# Reading the interface between a minibinder and a UPF0102 protein

A leucine sits on a loop of the bacterial UPF0102 protein C4B57_05295, a greasy side chain right next to an acidic aspartate. The site around it takes in a helix bearing lysine and glutamine, a strand, and a stretch near the C-terminus. Below, variants of a 64-residue minibinder are ranked against this target. Nothing has been assayed: the structures and all effects on binding are a model's predictions.

Target sequence: MNPEPMNTRRHNYAKELGKKAEEIAEAFFREKGYHIVERNYQVPCGEIDLILEDRSRVIFVEVKSRVNAKYGLPQEAITYHKRRQIIRVAKWYLQERGCLDREIRFDVLAIRFHGFKKPAIEHIPWAFDLEE

Starting binder: LRGMTPAEARRELARLGRQAIAAMRARGYSPETVERVRAAIRRLSRDPRNRRRAYQNILLYMIP

The predicted pose of the binder on its target:
Amino acid sequence: MNPEPMNTRRHNYAKELGKKAEEIAEAFFREKGYHIVERNYQVPCGEIDLILEDRSRVIFVEVKSRVNAKYGLPQEAITYHKRRQIIRVAKWYLQERGCLDREIRFDVLAIRFHGFKKPAIEHIPWAFDLEE
Amino acid sequence: LRGMTPAEARRELARLGRQAIAAMRARGYSPETVERVRAAIRRLSRDPRNRRRAYQNILLYMIP
């Protein structure tokens, strides 16, 4: 049996984890009673991983996933540039769907994979505001 | 808005709302979209309990 090159295995593993992270995020929010309106919403100015709604709000979610990174980057909120991109895509969505007066919220769902253990999920509601 | 009376906050929201609408027009938003946003801000601003939502709309459309 010929072992695959390490580089190829890393790419396939990362792709599989990204797909799993999105599936985990969808299941997480469905279990909490949110309605998933969009997945992988793409427009020319960027994308949003999930768009949810409850009775009164539209919720824009960034899904972040990491393998158990002991020395990973600081646990900072979403970068300034990523926030700006998410906001632009959210404006596009609100205009396209005619829900310009709905309350909106920006959330993060952080998923940490720990080898074959159950992944750890952290939901950060109101992860950033428009003034920040 | 912080530390304002309800009347002061309503006047400030009206002023900021006009700025947001001007910004939208300058950026080429359609007149239909501009009016929908304007109407939403005005409706929300009438009730002090909705000041946060009104302000959120203003900020959303002030950001490029």
């Amino acid at each position: 049996m010929n072992p695959e090159p390490m580089n190829t295995r890393r790419h396939n593993y990362a792709k599989e984890l990204g797909k799993k992270a999105e599936e985990i995020a969808e299941a997480f929010f469905r279990e909490k009673g949110y309605h998933i309106v969009e997945r992988n919403y793409q427009v020319p100015c960027g994308e949003i991983d999930l768009i949810l709604e409850d009775r009164s709000r539209v919720i824009f979610v960034e899904v972040k996933s990491r393998v158990n990174a002991k020395y990973g980057l600081p646990q900072e909120a979403i970068t300034y540039h990523k926030r700006r991109q998410i906001i632009r895509v959210a404006k596009w969505y609100l205009q396209e769907r005619g829900c310009l007066d709905r309350e909106i919220r920006f959330d993060v769902l952080a998923i940490r994979f720990h080898g074959f253990k159950k992944p750890a999920i952290e939901h950060i509601p109101w992860a950033f505001d428009l003034e920040e | 808005l912080r530390g304002m009376t309800p009347a002061e906050a309503r006047r400030e929201l009206a002023r900021l709302g006009r700025q947001a609408i001007a910004a939208m027009r300058a950026r080429g938003y359609s007149p239909e979209t501009v009016e929908r946003v304007r109407a939403a801000i005005r409706r929300l601003s009438r009730d002090p309990r909705n000041r946060r939502r009104a302000y959120q709309n203003i900020l959303l459309y002030m950001i490029p």

Each round makes replacements in the baseline, the best design so far. Residues numbered above 64 belong to the target, and lower numbers belong to the binder unless stated otherwise.

## Helices 2 and 3 across the site

Round 1 is Y29Q+A40I+N57M. Y29 rests on target Q95, A40 grazes D101, and N57 just reaches L100 and D101. The mutant should, by prediction, bind about as well as the baseline, so the starting design stays. I40 and M57 both meet L100, and I40 also meets D101, but Q29 loses steady contact. The gains may offset the loss, or none may matter much.

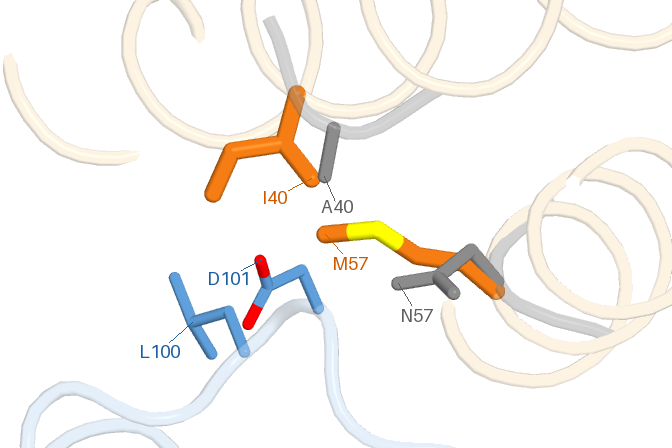
A40I and N57M beside target L100 and D101, with old side chains gray, new ones orange and target residues blue. Throughout, dashed lines are the polar contacts of just the one model drawn; the discussion ignores those that don't recur across predictions.

Round 2 is V37S+R43N+R52E+L60Y. V37 touches target L100, R43 forms a salt bridge with D101, and R52 pairs with E103 while leaning on W126. L60 nestles among K91, I104 and L130, with a backbone hydrogen bond to K91. Predicted binding is sharply down, and the variant is dropped. It cannot be placed reliably on the target, so there are no new contacts to read. Lost charge pairing and crowding at position 60 are both plausible causes.

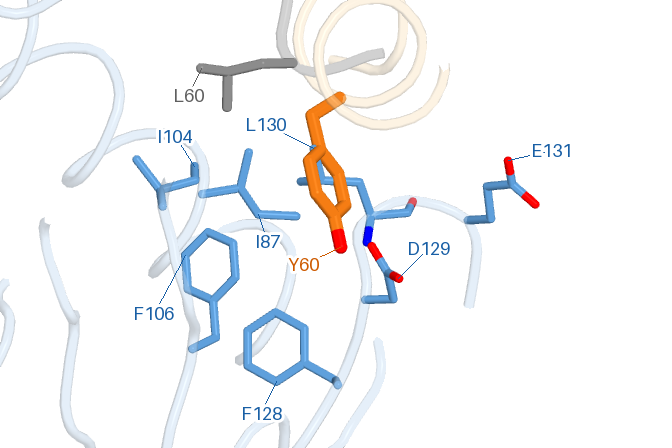
L60Y laid onto the earlier design's pose, near target I87, I104, F106 and L130.

Round 3 is T33L+A40T+L59R. On helix 2, T33 and A40 only brush target Q95 and D101, respectively. On helix 3, L59 lies against L130 and E131. The result is a binder expected to grip far more firmly, and it becomes the baseline. L33 now sits on Q95, and T40 against L100 and D101. R59 keeps the leucine's contacts and hydrogen-bonds to the backbone of L130 and E131, while Y55 loses its bond to E131. A closer fit along helix 2 could explain the gain, but no replacement is isolated.

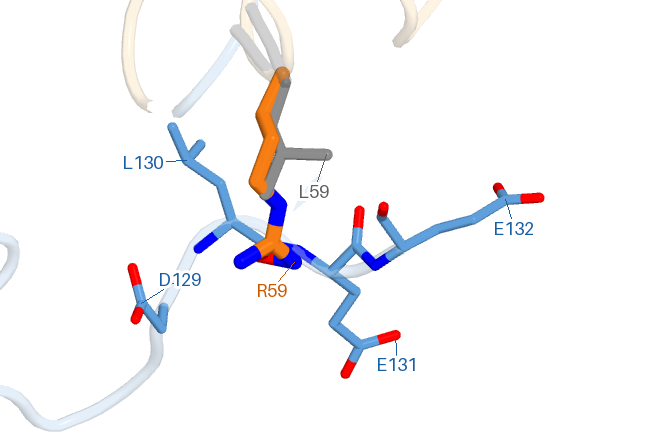
L59R with target D129, L130, E131 and E132.

## Helix 3 and the binder's tail

Round 4 is R53T. The arginine hydrogen-bonds to the backbone of target D101 and lies along E103. In modelled binding the variant is on par with the baseline, and it is not kept. T53 touches D101 and nearby contacts shift, which suggests that the arginine's hydrogen bond is dispensable.

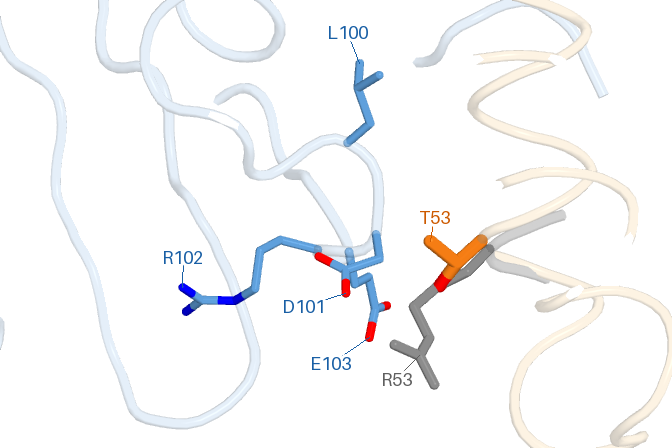
R53T beside target L100, D101, R102 and E103.

Round 5 is R43N+Y61T+I63D+P64D. R43 pairs with target D101, and Y61 leans on K91 and hydrogen-bonds to Q95. In the tail, I63 contacts R84, I87 and L130 and bonds through its backbone to K91, while P64 skims R84, R88 and K91. The predicted effect on binding is severely detrimental, and the baseline stands. No trustworthy complex emerges. An acidic tail might seem suited to this basic helix, but any attraction probably fails to repay the lost nonpolar contacts and salt bridge.

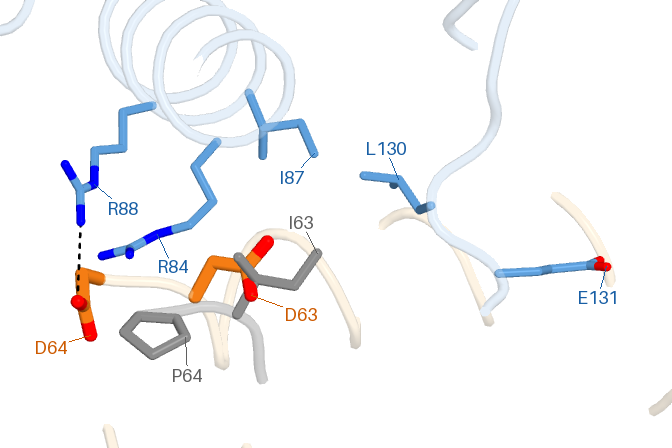
I63D and P64D near target R84, I87, R88 and L130.

Round 6 is N57L, replacing an asparagine that now hydrogen-bonds to the backbone of target L100. The mutant is predicted to bind more avidly and becomes the baseline. L57 presses against L100, and Y61 reaches that residue too, although Q56 loses its contacts with R102 and E103. This lone replacement suggests that covering the target's leucine is worth more than the polar contact given up.

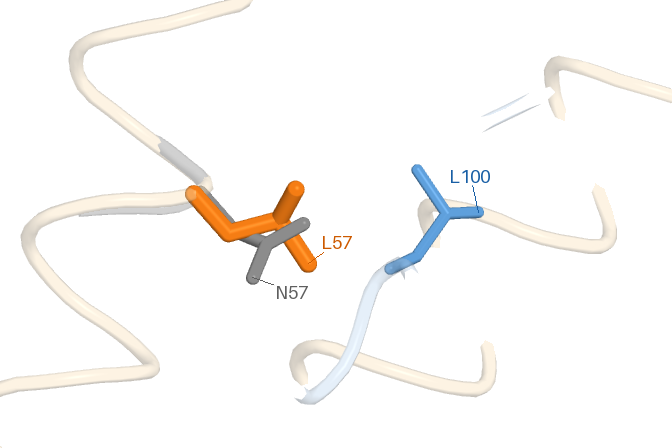
N57L next to target L100.

Round 7 is R51F, at a helix 3 position with no lasting target contact. Computed binding is flat, so the baseline is unchanged. The phenylalanine does not engage the target either, which probably explains why so different a side chain matters so little.

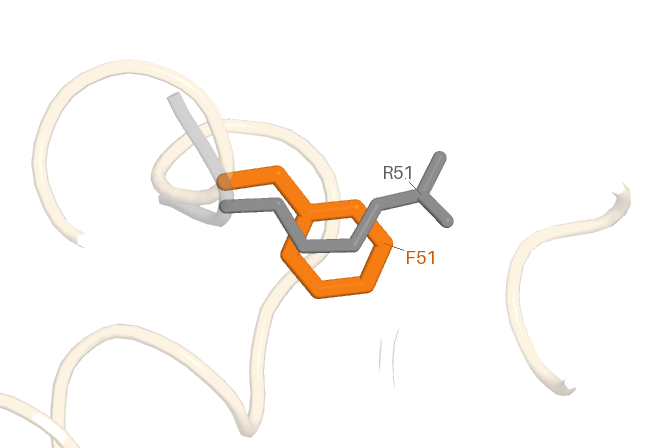
R51F, with no target residue close enough to be drawn.

## Around the target's K91 helix and L100 loop

Round 8 is L33H+T40W+R43I+L57V. L33 sits on target Q95, T40 touches L100 and D101, R43 pairs with D101, and L57 covers L100. The resulting binder is expected to grip far less firmly and is set aside. H33 and W40 keep the same partners, but I43 disengages and the shorter V57 hardly reaches L100. R36 and Y61 also lose their hydrogen bonds to Q95. The missing salt bridge and thinner cover over L100 are likely contributors.

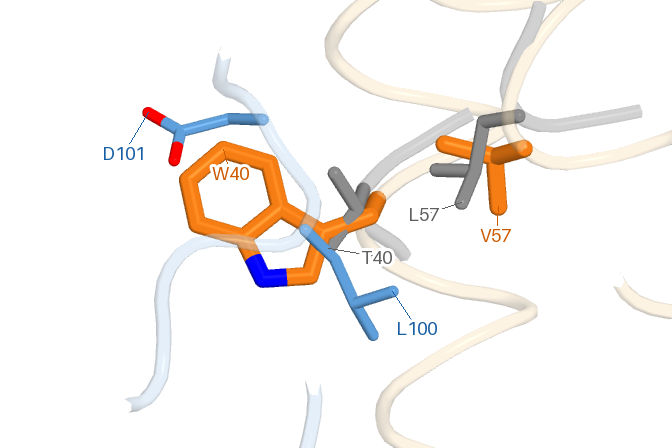
T40W and L57V beside target L100 and D101.

Round 9 is Y61Q. The tyrosine lies against target K91 and L100 and hydrogen-bonds to Q95. In predicted binding the variant is far inferior to the baseline, so Y61 stays. Q61 only grazes K91 and Q95, R59 loses its bond to E131, and binder R27 comes near the like-charged K91. Glutamine can form hydrogen bonds, but apparently cannot replace a broad ring lying across leucine and the hydrocarbon stem of lysine.

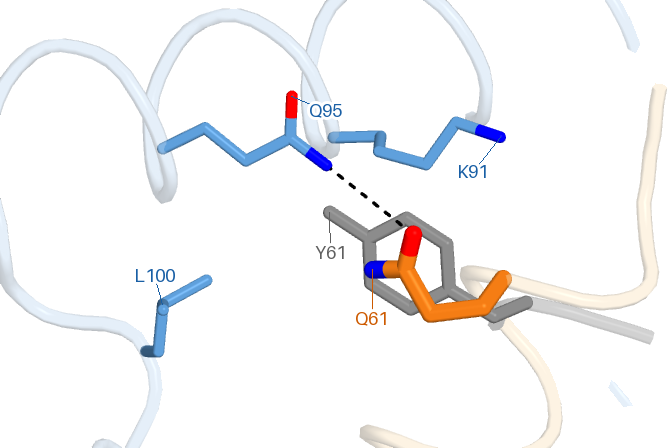
Y61Q with target K91, Q95 and L100.

Round 10 is R52D. The arginine forms a salt bridge with target E103 and rests on W126, but is also close to the target's positively charged R57. The computed effect is about neutral, and the baseline stays. D52 makes no steady contact. Perhaps an exposed salt bridge adds little here, or relief from repulsion balances its loss.

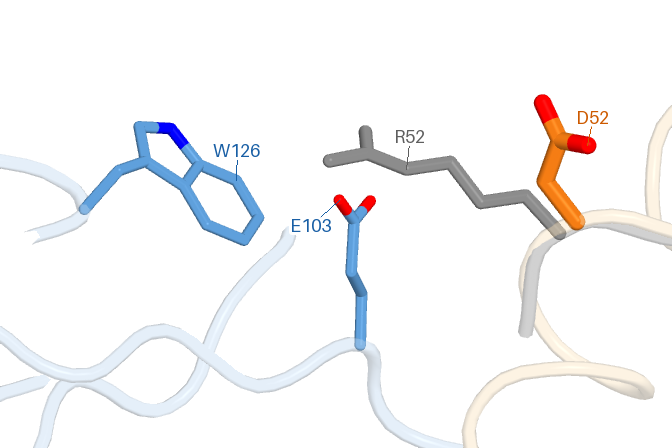
R52D near target E103 and W126.

Round 11 is R36K+R43H+L44E+Q56N. R36 bonds to the backbone of target Q95 and touches L100. R43 pairs with D101, L44 lies against that same aspartate, and Q56 bonds to the backbone of I104. The mutant is predicted to bind far less avidly and is discarded. K36 retains only the L100 contact, H43 disengages, E44 puts negative charge beside D101, and N56 touches L130 instead of I104. The bridge from R52 to E103 also goes. Repulsion at D101 and lost backbone bonds plausibly add up.

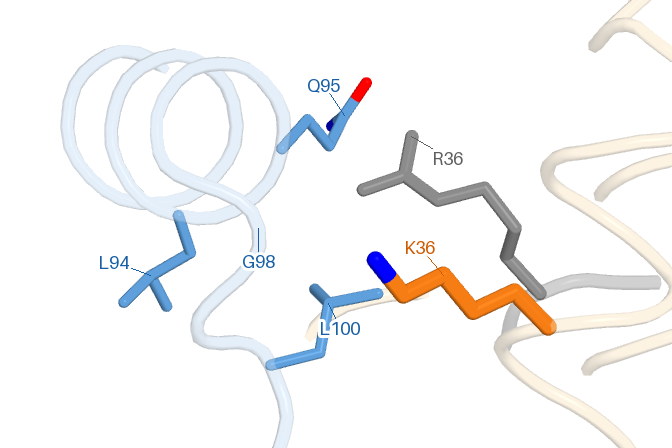
R36K with target L94, Q95, G98 and L100.

Round 12 is L33Y+R53Y+Y61Q+P64Q. L33 contacts target Q95, and R53 stretches along D101 to E103, bonding to the backbone of L100 and R102. Y61 engages K91, Q95 and L100, and P64 touches R84. Modelled binding is steeply down, leaving the baseline in place. Y33 reaches Q95 and L100, Y53 keeps only E103, and the Q64 backbone bonds to R88, but Q61 scarcely meets K91. Given round 9, Y61Q could account for the drop by itself.

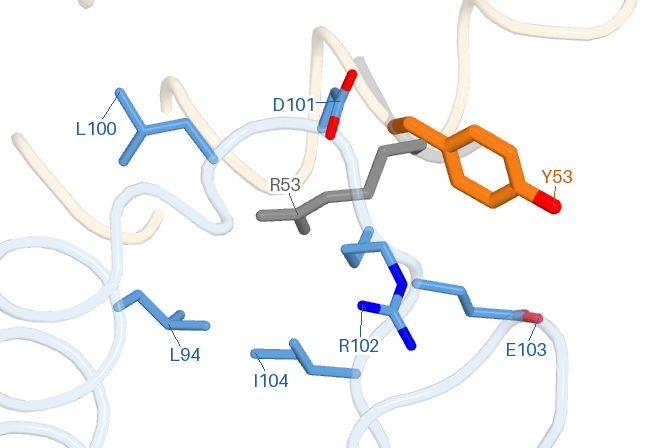
R53Y beside target L100, D101, R102 and E103.

Round 13 is R53M, replacing the same arginine with its backbone bonds to target L100 and R102. This yields a binder expected to grip about as firmly, and it is not carried forward. M53 touches only E103, and R59 loses its bond to E131. As in round 4, the arginine's network seems to add little, perhaps because water can satisfy the same groups.

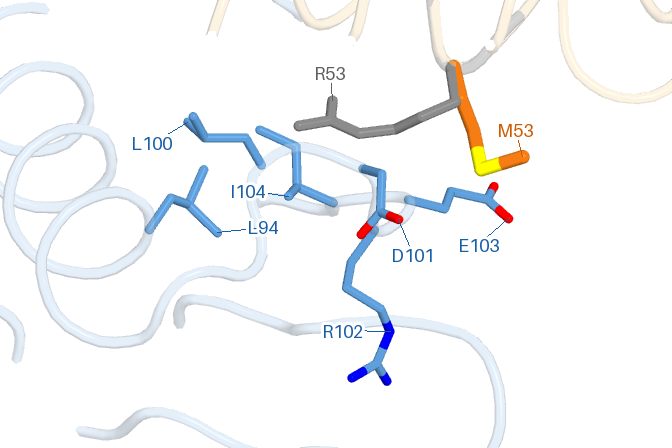
R53M beside target L100, D101, R102 and E103.

## From the L100 loop across to I87 and L130

Round 14 is R36V+T40V+L60Y. R36 engages the target's Q95 backbone and L100, T40 touches L100 and D101, and L60 sits among K91, I104 and L130. The variant is predicted to be a far inferior binder and is rejected. Its position on the target is too uncertain to assign contacts. Tyrosine may be too bulky at position 60, though the helix 2 replacements could share the blame.

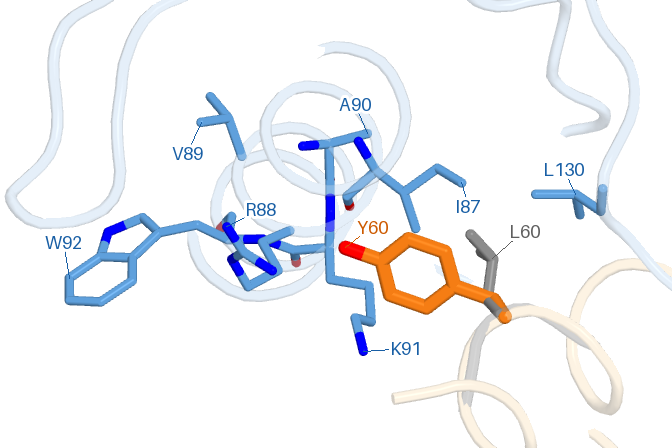
L60Y laid onto the earlier design's pose, near target I87, A90, K91 and L130.

Round 15 is L33I+R51F+R53T+R59L. L33 rests on target Q95, R51 has no steady partner, R53 runs along L100 to E103, and R59 touches L130 and bonds to the E131 backbone. The predicted effect is favorable, and this becomes the baseline. I33 stays on Q95, F51 remains unengaged, T53 only brushes the loop, and L59 lies against L130 and E131.

R51F and R53T are each neutral alone on earlier baselines, which points tentatively to position 33 or 59, but the contacts do not explain the gain. The return to L59 also suggests that arginine there is not essential to the improvement in round 3.

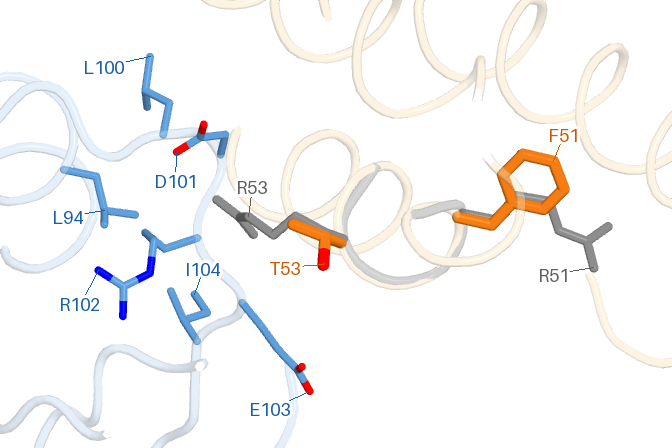
R53T and R51F, shown with target L100, D101, R102 and E103.

Round 16 is T40Y+R52T+P64E. T40 contacts target L100 and D101, R52 engages E103 and W126, and P64 skims R84, R88 and K91. The mutant is expected to bind far less avidly and is not adopted. Y40 keeps the same neighbours, T52 loses contact, and E64 gains a salt bridge with R84. Meanwhile, R36 loses its bond to Q95, and I63 its backbone bond to K91. As with tryptophan in round 8, a large ring at position 40 may wedge the surfaces apart, though the altered tail could also matter.

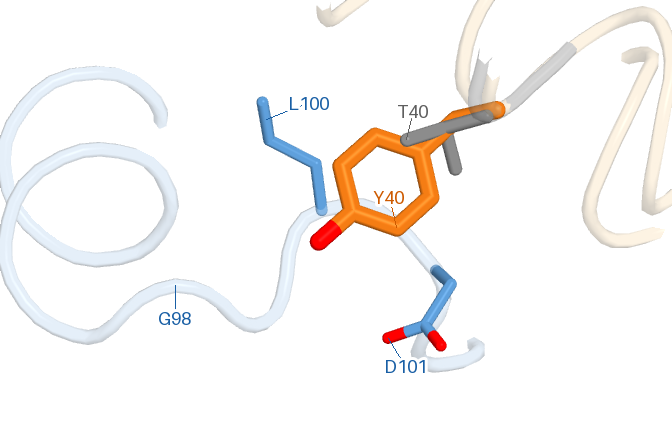
T40Y with target G98, L100 and D101.

Round 17 is Y55W+L60Y+I63Y. Y55 just reaches target E131, L60 contacts K91, I104 and L130, and I63 contacts I87 and L130. The latter two binder residues also bond through their backbones to K91. Predicted binding is far down, and the baseline holds. No dependable placement is found. The larger rings may overfill a surface that accommodates branched aliphatic side chains.

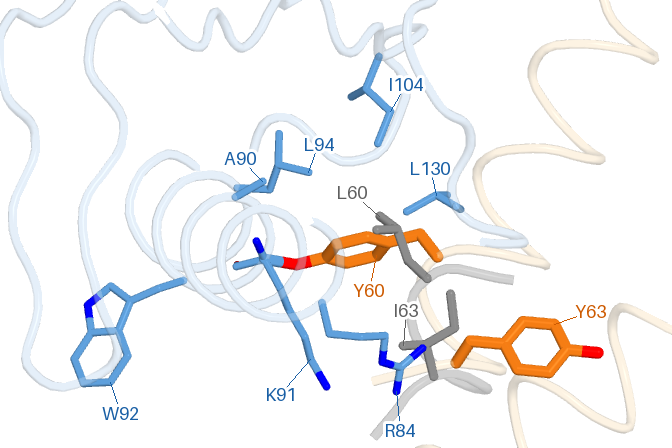
L60Y and I63Y near target R84, K91, I104 and L130.

## The interface as a whole

The best design is the one from round 15, which differs from the start by T33I+A40T+R51F+R53T+N57L. It is predicted to bind far better than the starting binder, with a confidently modelled interface.

Final binder: LRGMTPAEARRELARLGRQAIAAMRARGYSPEIVERVRATIRRLSRDPRNFRTAYQLILLYMIP

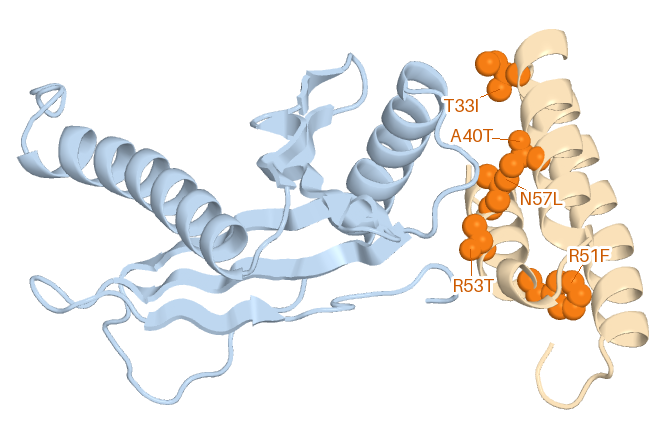
The final complex, with the target pale blue, the binder pale orange and side chains that differ from the start as orange spheres.

The predictions favor nonpolar cover around target L100. The clearest evidence comes from single replacements: leucine beats asparagine at binder position 57, and tyrosine, spanning K91, Q95 and L100, far outranks glutamine at 61. Grouped replacements also support isoleucine or leucine at 33 against Q95 and a compact threonine at 40 against the loop.

Along the neighbouring patch of I87, I104 and L130, the favored side chains are aliphatic: L59, L60 and I63. The polar contacts that appear worth keeping are R43 with D101, R36 with the Q95 backbone, and Q56 with the I104 backbone, though none is tested alone. Positions 51, 52 and 53 tolerate the single replacements tried, despite the attractive contacts at 52 and 53.

The predictions argue against removing the ring at 61. With less certainty about individual causes, they also disfavor large aromatics at 40, 60 or 63, an acid at 63, and stripping positive charge from beside D101 or adding negative charge there.